# Nanobody design against an Oceanicaulis pyrophosphatase

A binder for this site has to cover exposed nonpolar patches on a largely helical surface while accommodating the charged side chains and backbone groups between them. The target is a membrane-bound proton-translocating pyrophosphatase from Oceanicaulis, possibly just one domain of it.

Target sequence: MREFGEDETCPRNVDVPSIVVPVESHHYLYGYAFVTPRICLARGVSETRFIERLHFMVDVMVRSAHRHPFHMDDQGVIDREATREVLLSALGEVVDPAQIERLDLLGSDIRPMN

Starting nanobody: EVQLVESGGGLVQPGGSLRLSCTASGMTGRILFMGWYRQAPGNQRELAATINLFGVARYADSVKGRFTISRDKNTVYLQMNSLKPEDTAVYYCHLYPIVGDRLGPQYWGQGTQVTVSS

Folding the sequences together gives this model.
Amino acid sequence: MREFGEDETCPRNVDVPSIVVPVESHHYLYGYAFVTPRICLARGVSETRFIERLHFMVDVMVRSAHRHPFHMDDQGVIDREATREVLLSALGEVVDPAQIERLDLLGSDIRPMN
Amino acid sequence: EVQLVESGGGLVQPGGSLRLSCTASGMTGRILFMGWYRQAPGNQRELAATINLFGVARYADSVKGRFTISRDKNTVYLQMNSLKPEDTAVYYCHLYPIVGDRLGPQYWGQGTQVTVSS
């Protein structure tokens, strides 16, 4: 069961195992987010061969998010644009960026430090 | 309209150097990846080098140690040293932007010929 329509927006995709990344609010560590990235593959990219690099992709996304933490607004909402930029930039360190059409963030569960 | 203009190609002897540059104009979003792909006659286009928003570079194994990619805003450079005949190809500037909350389309330059020949 997929959360997105396969025929329109993300027909060939890879769901990354949930990652735990820091979240800041007003320059302070607020807590951690559990996010599930979904990588939408470019046309002609083999899902099977792409998945062979999955552990490298998880590692680089987590490490990059620690260097460039996600930011949360006063409404408790993560800045999705900035978050995509961090994660996509990280993915390009280990895979050819031309293989990626889009990154979606499937759900986020934010756990405050307190 | 987004335009990519490459320059710096040419003919060079083995062991020589060339520096490619590519400038993007007409952009409305941030450029997430800039890079260079190359295509030799009879082959498919392949990645040579790419650089991300944070300045982290990735290279094809065949050019690692010899090529250096760098970026300055909307301009990307490829310094190619110790050139070999197998580096002969058309080099295409590549741009992968993000606009708003969506990934934009990939953009390709028109290509610049690099020929390494005795």

All structures are computed, and every ranking reflects a predicted interface rather than a measured affinity. Numbering is sequential along each chain, with no antibody scheme. Replacements are always in the nanobody, and each mutant is compared with the parent, the best design up to that point.

## The CDRs along target residues 84 to 101

The first mutant combines R to F at position 58 with Y to D at position 96. In CDR2, R58 lies against target E93, V94 and V95. In CDR3, Y96 covers target P97 and I100 and hydrogen bonds to the backbone of I100 and E101. The mutant ranks far worse. It has no reliable docked structure, and either the lost arginine or the exchange of a ring for an acid could be responsible.

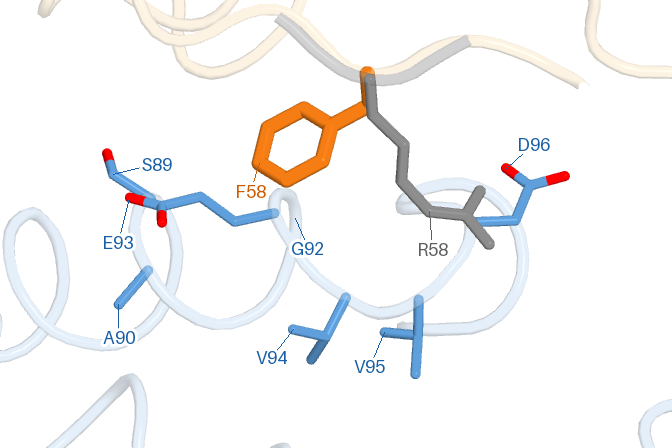
R to F at position 58, laid onto the parent's pose near target E93, V94 and V95, with the old side chain gray, the new one orange and target residues blue. Throughout, dashed lines are the polar contacts of just the one model drawn; the text counts only contacts that most of the models share.

Next come N to Y at position 52, L to F at position 53 and I to R at position 98. N52 hydrogen bonds to the backbone of target S89, L53 grazes target E85 and S89, and I98 rests on target R84 and E85. Predicted binding is sharply reduced. The placement becomes uncertain, perhaps because the rings crowd the helix or the arginine repels target R84.

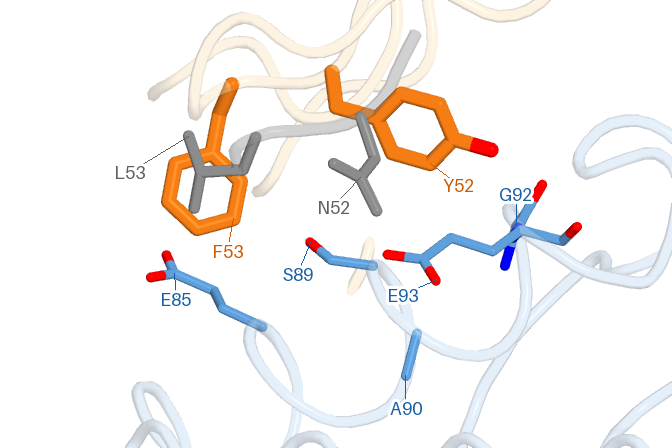
N to Y at position 52 and L to F at position 53, with target E85, S89 and E93.

L to Y at position 32 changes a CDR1 residue seated against target E85 and L88. This mutant is expected to be a much weaker binder. No convincing complex emerges, which suggests that the space accommodates leucine but not a longer, rigid phenol.

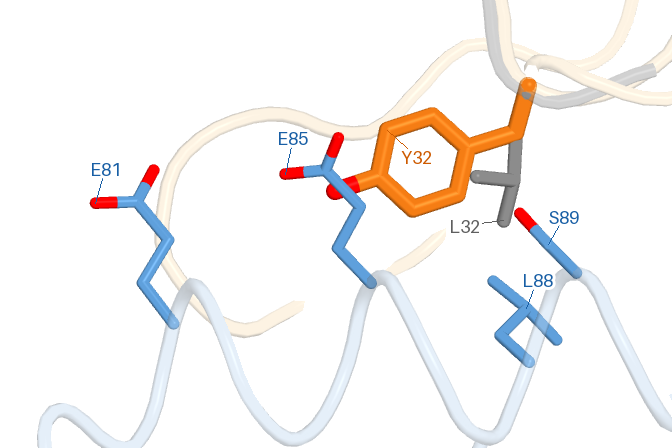
L to Y at position 32, with target E85, L88 and S89.

N to D at position 52 puts an acid in place of the amide that bonds to the backbone of target S89. It ranks worse. D52 still hydrogen bonds to S89, but the backbone bond is gone, and binder L32 and L47 lose target E85 and D96, respectively. Aspartate cannot donate a hydrogen bond as asparagine does, and its charge may be unwelcome near target E93.

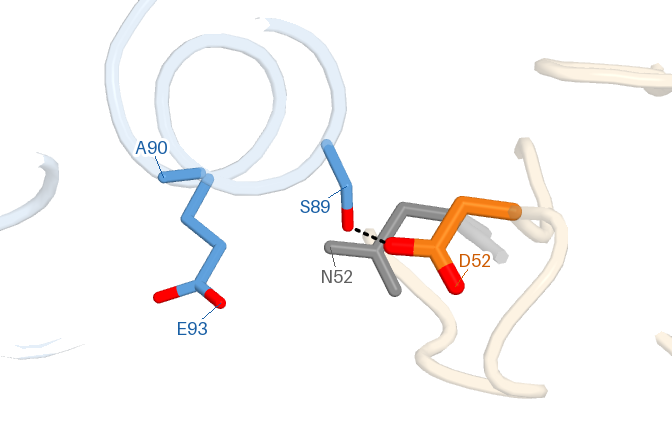
N to D at position 52, with target S89, A90 and E93.

F to R at position 33 replaces a ring nestled among target L88, S89, G92 and P97. The replacement is predicted to be severely damaging. The nanobody no longer docks with any certainty, probably because a charged side chain is a poor cover for this mostly nonpolar patch.

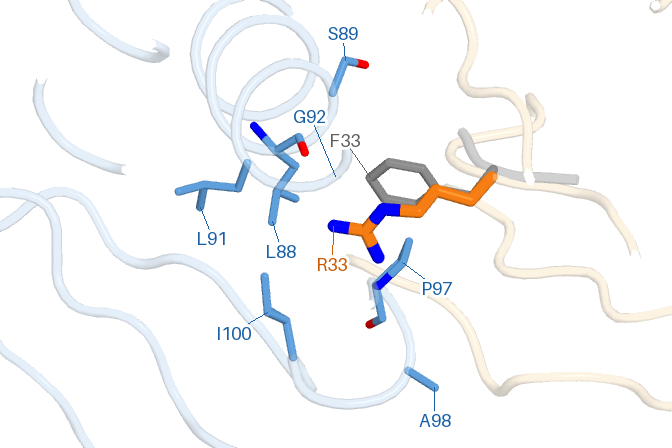
F to R at position 33, laid onto the parent's pose near target L88, G92 and P97.

Another mutant pairs L to Y at position 32 with F to D at position 33, altering both CDR1 residues that meet target L88. It ranks far below the parent. Its binding mode is unresolved, and since the tyrosine does this alone, the aspartate's share is unknown.

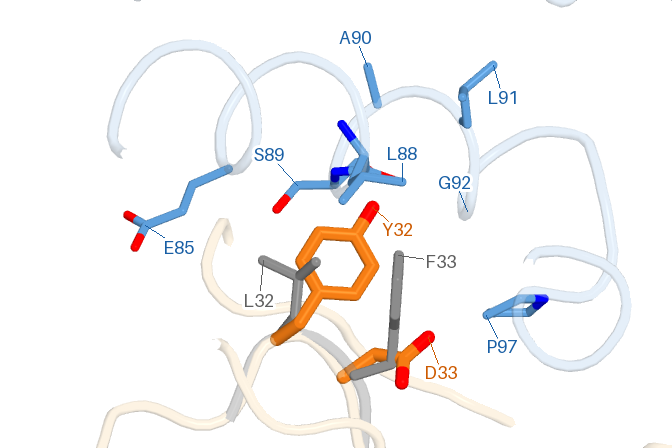
L to Y at position 32 and F to D at position 33, laid onto the parent's pose near target E85, L88 and P97.

L to W at position 32 accompanies Y to F at position 96. The leucine touches target E85 and L88, while the tyrosine meets target P97, I100 and E101. Predicted binding falls steeply. Without a trustworthy structure, excess bulk at 32 and the missing hydroxyl at 96 both remain plausible causes.

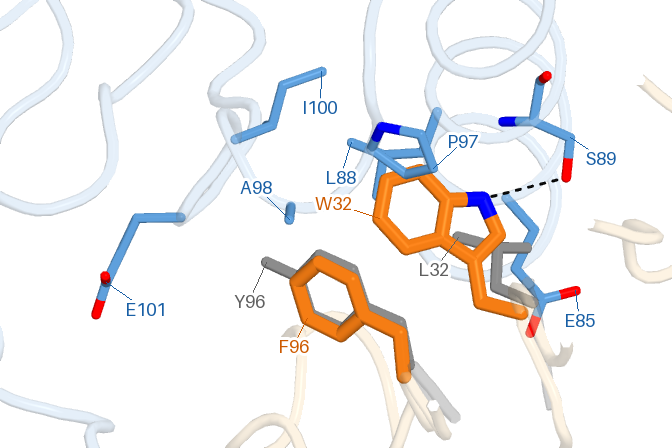
L to W at position 32 and Y to F at position 96, with target L88, P97 and I100.

L to S at position 53 shortens a side chain that only skims target E85 and S89. Predicted binding is greatly improved, and this mutant becomes the parent. S53 hydrogen bonds to both residues, while binder R58 and Q106 gain bonds to the backbone of target E93 and A98, respectively. A small hydroxyl apparently suits this polar spot and may let the whole nanobody settle closer.

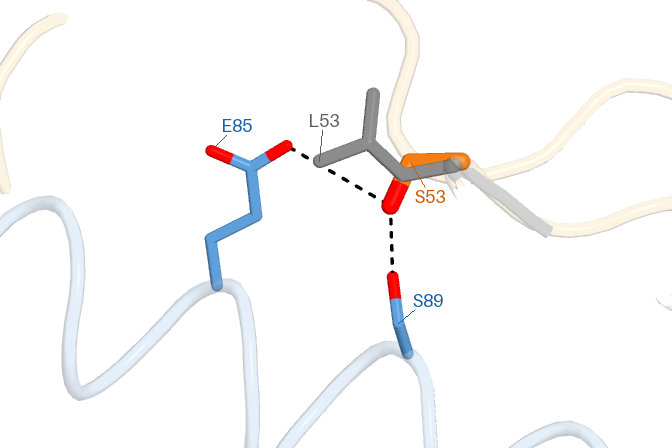
L to S at position 53, with target E85 and S89.

## CDR2 and the contacts around target A98

V to I at position 56 is combined with Q to N at position 106. V56 leans on target E93, and Q106, in CDR3, bonds to the backbone of target A98. The pair ranks far worse. I56 keeps its contact, but N106 only brushes target A98 and I100, and binder R58 loses a bond to the backbone of target V94. The shorter amide probably cannot reach its partner.

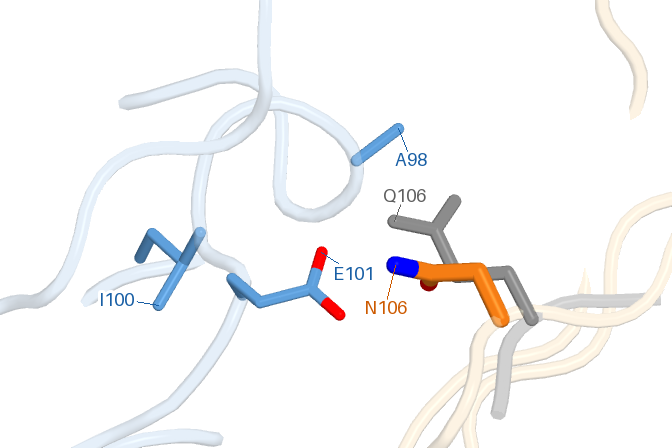
Q to N at position 106, with target A98, I100 and E101.

The next mutant carries L to R at position 32, S to W at position 53 and F to G at position 54. The old residues line one helix: L32 meets target E85, L88 and S89, S53 bonds to E85 and S89, and F54 lies across V86, S89 and nearby H68. A much weaker binder is expected. No dependable pose remains; losing the serine's hydrogen bonds is one possible cause among several.

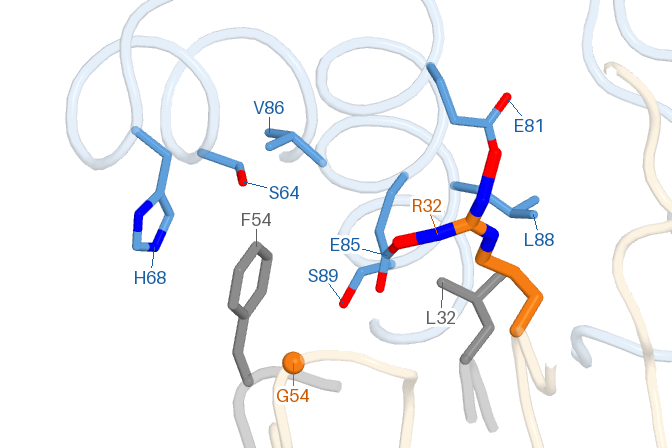
L to R at position 32 and F to G at position 54, with target H68, E85, V86 and L88.

V to T at position 56 and Q to S at position 106 change the residues touching target E93 and A98. Together they are predicted to be highly damaging. T56 stays against E93, but S106 has no lasting contact, and framework Y37 loses target D96 and A98. This edge seems to loosen, despite a new salt bridge from binder R102 to target E101.

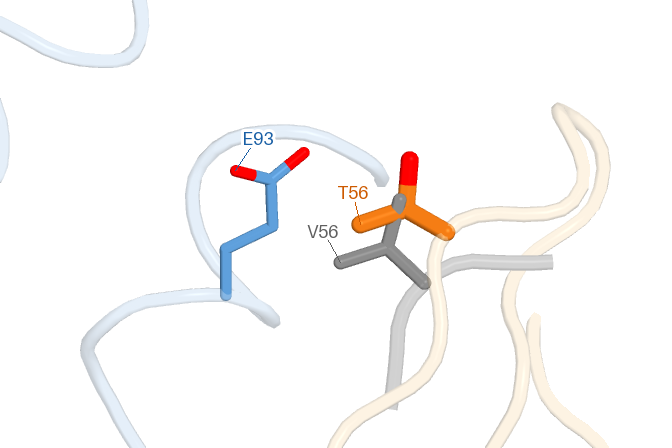
V to T at position 56, with target E93.

S to R at position 53, F to L at position 54 and H to N at position 94 arrive together. They replace the serine bonded to target E85 and S89, the ring over target H68 and V86, and a CDR3 histidine just reaching target A98. The mutant ranks far worse. Its pose is too uncertain to interpret, though arginine may be too large for the serine's niche.

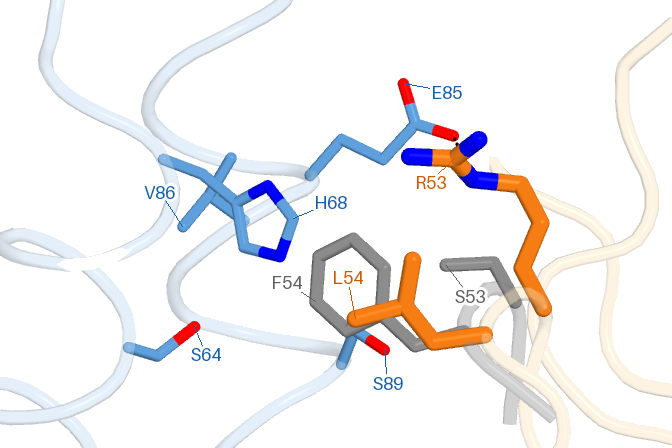
S to R at position 53 and F to L at position 54, with target H68, E85, V86 and S89.

Another combination is F to N at position 33, S to I at position 53 and R to I at position 58. F33 covers the patch around target G92, S53 bonds to target E85 and S89, and R58 bonds to the backbone of target E93 and V94. Predicted binding is greatly reduced. No credible complex results, plausibly because each replacement reverses the polarity of a contact residue.

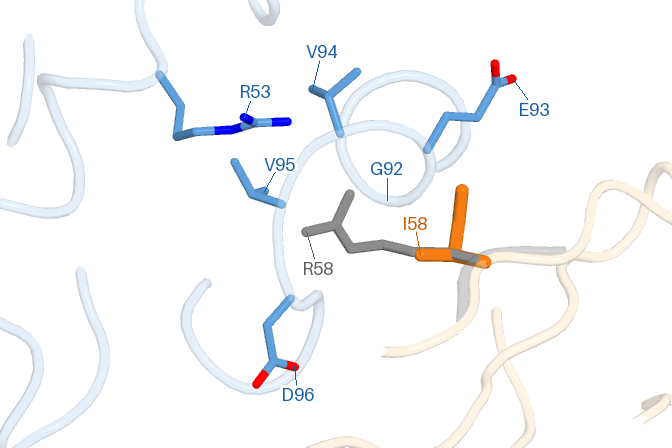
R to I at position 58, laid onto the parent's pose near target R53, E93 and V94.

F to S at position 54 comes with H to W at position 94. The phenylalanine contacts target H68, V86 and S89, while the histidine makes only glancing contact with target A98. This mutant ranks better and takes over as parent. S54 keeps little contact, but W94 lies against target P97 and A98, and binder N52 gains hydrogen bonds to target S89 and E93. The indole's added nonpolar surface may outweigh the lost ring, although neither replacement is tested alone.

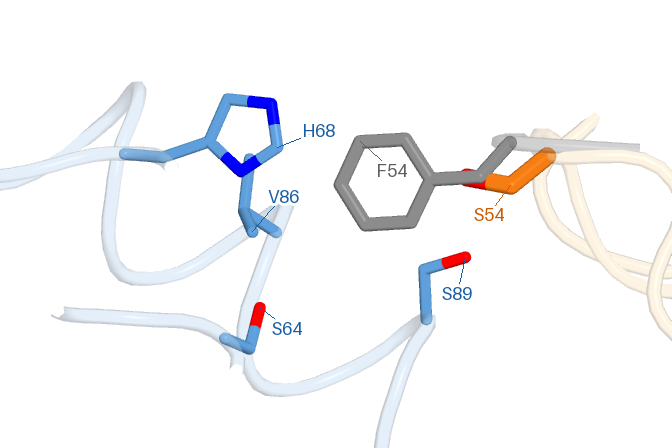
F to S at position 54, with target H68, V86 and S89.

On this parent, Q to N at position 106 is made by itself, shortening the side chain bonded to the backbone of target A98. Predicted binding is reduced. N106 loses the bond and hardly reaches A98. Since the amide is retained, length appears to be what matters.

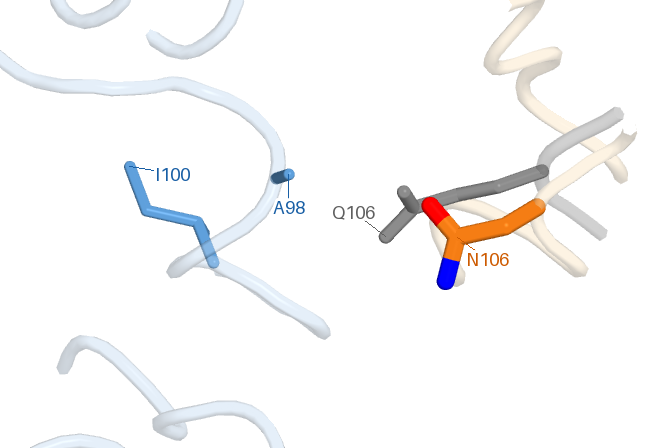
Q to N at position 106, with target A98 and I100.

V to I at position 56 and Q to N at position 106 are then paired on the same parent, again changing the contacts with target E93 and A98. The mutant is expected to be a weaker binder. I56 still meets E93, while N106 again lacks the backbone bond. The asparagine alone is enough to lower the ranking, so the isoleucine need not be at fault.

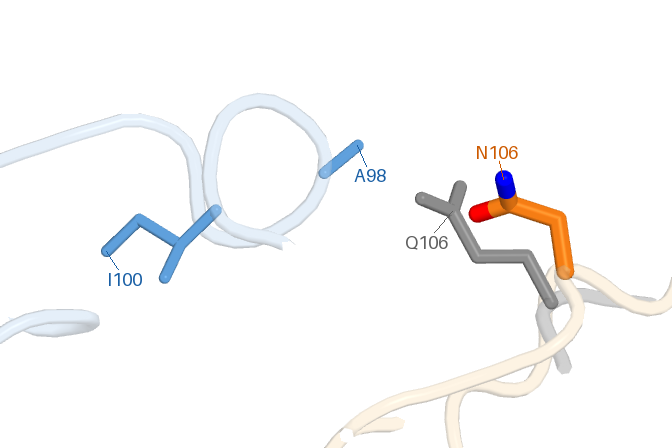
Q to N at position 106 in the double mutant, with target A98 and I100.

S to F at position 54, V to I at position 56 and I to L at position 98 affect residues that skim target S89, lean on target E93 and rest on target E85, respectively. The combination is predicted to be advantageous and is carried forward. The restored F54 covers target H68, E85, V86 and S89, I56 stays on E93, and L98 reaches both R84 and E85. Binder R30 also gains a salt bridge to target E81. Broader coverage of the helix is a likely explanation, but no single replacement can take the credit.

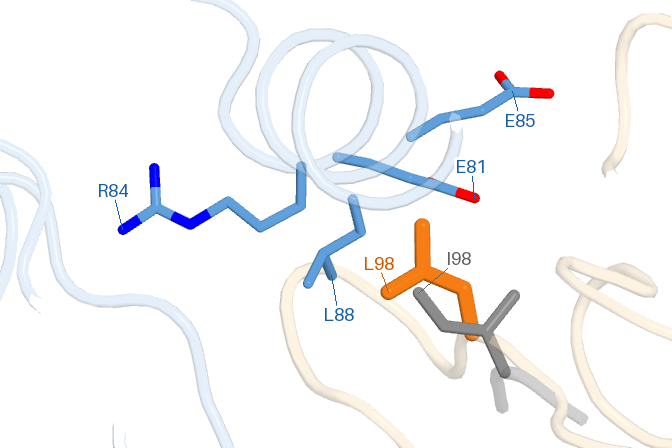
I to L at position 98, with target R84, E85 and L88.

## The resulting interface

That last mutant is the best overall, ranking far better than the start with a confidently predicted interface. It carries S53, I56, W94 and L98, with the original F54 back in place.

Final nanobody: EVQLVESGGGLVQPGGSLRLSCTASGMTGRILFMGWYRQAPGNQRELAATINSFGIARYADSVKGRFTISRDKNTVYLQMNSLKPEDTAVYYCWLYPLVGDRLGPQYWGQGTQVTVSS

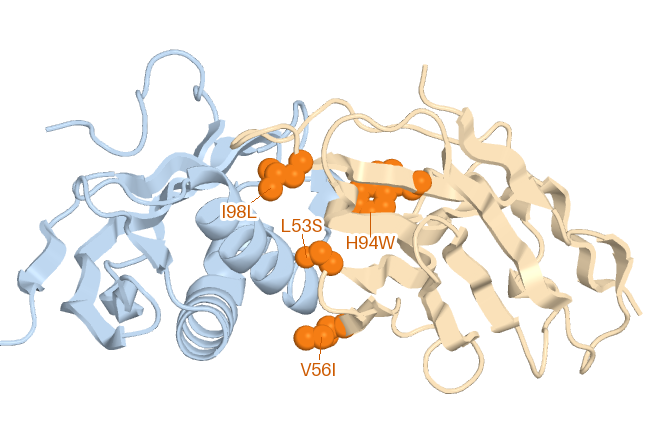
The final complex, with the target pale blue, the binder pale orange and side chains that differ from the start as orange spheres.

Against target L88, G92 and P97, the predictions favor a nonpolar center formed by binder L32 and F33. Binder W94 and Y96 extend it around target P97, and F54 covers target V86, though a design without that ring can still rank well. Binder I56 and L98 fit, but their individual value is unresolved.

Around this center, the predictions favor polar groups of suitable reach: a small hydroxyl at 53 for target E85 and S89, a neutral amide at 52 for the S89 backbone, and glutamine at 106 for the A98 backbone. Binder R30, Y37 and R58 supply further polar contacts. They disfavor tyrosine at 32, arginine at 33, aspartate at 52 and shortening at 106. Bulk at 53 and replacements at 58 or 96 also look risky, though that evidence comes only from combined mutants.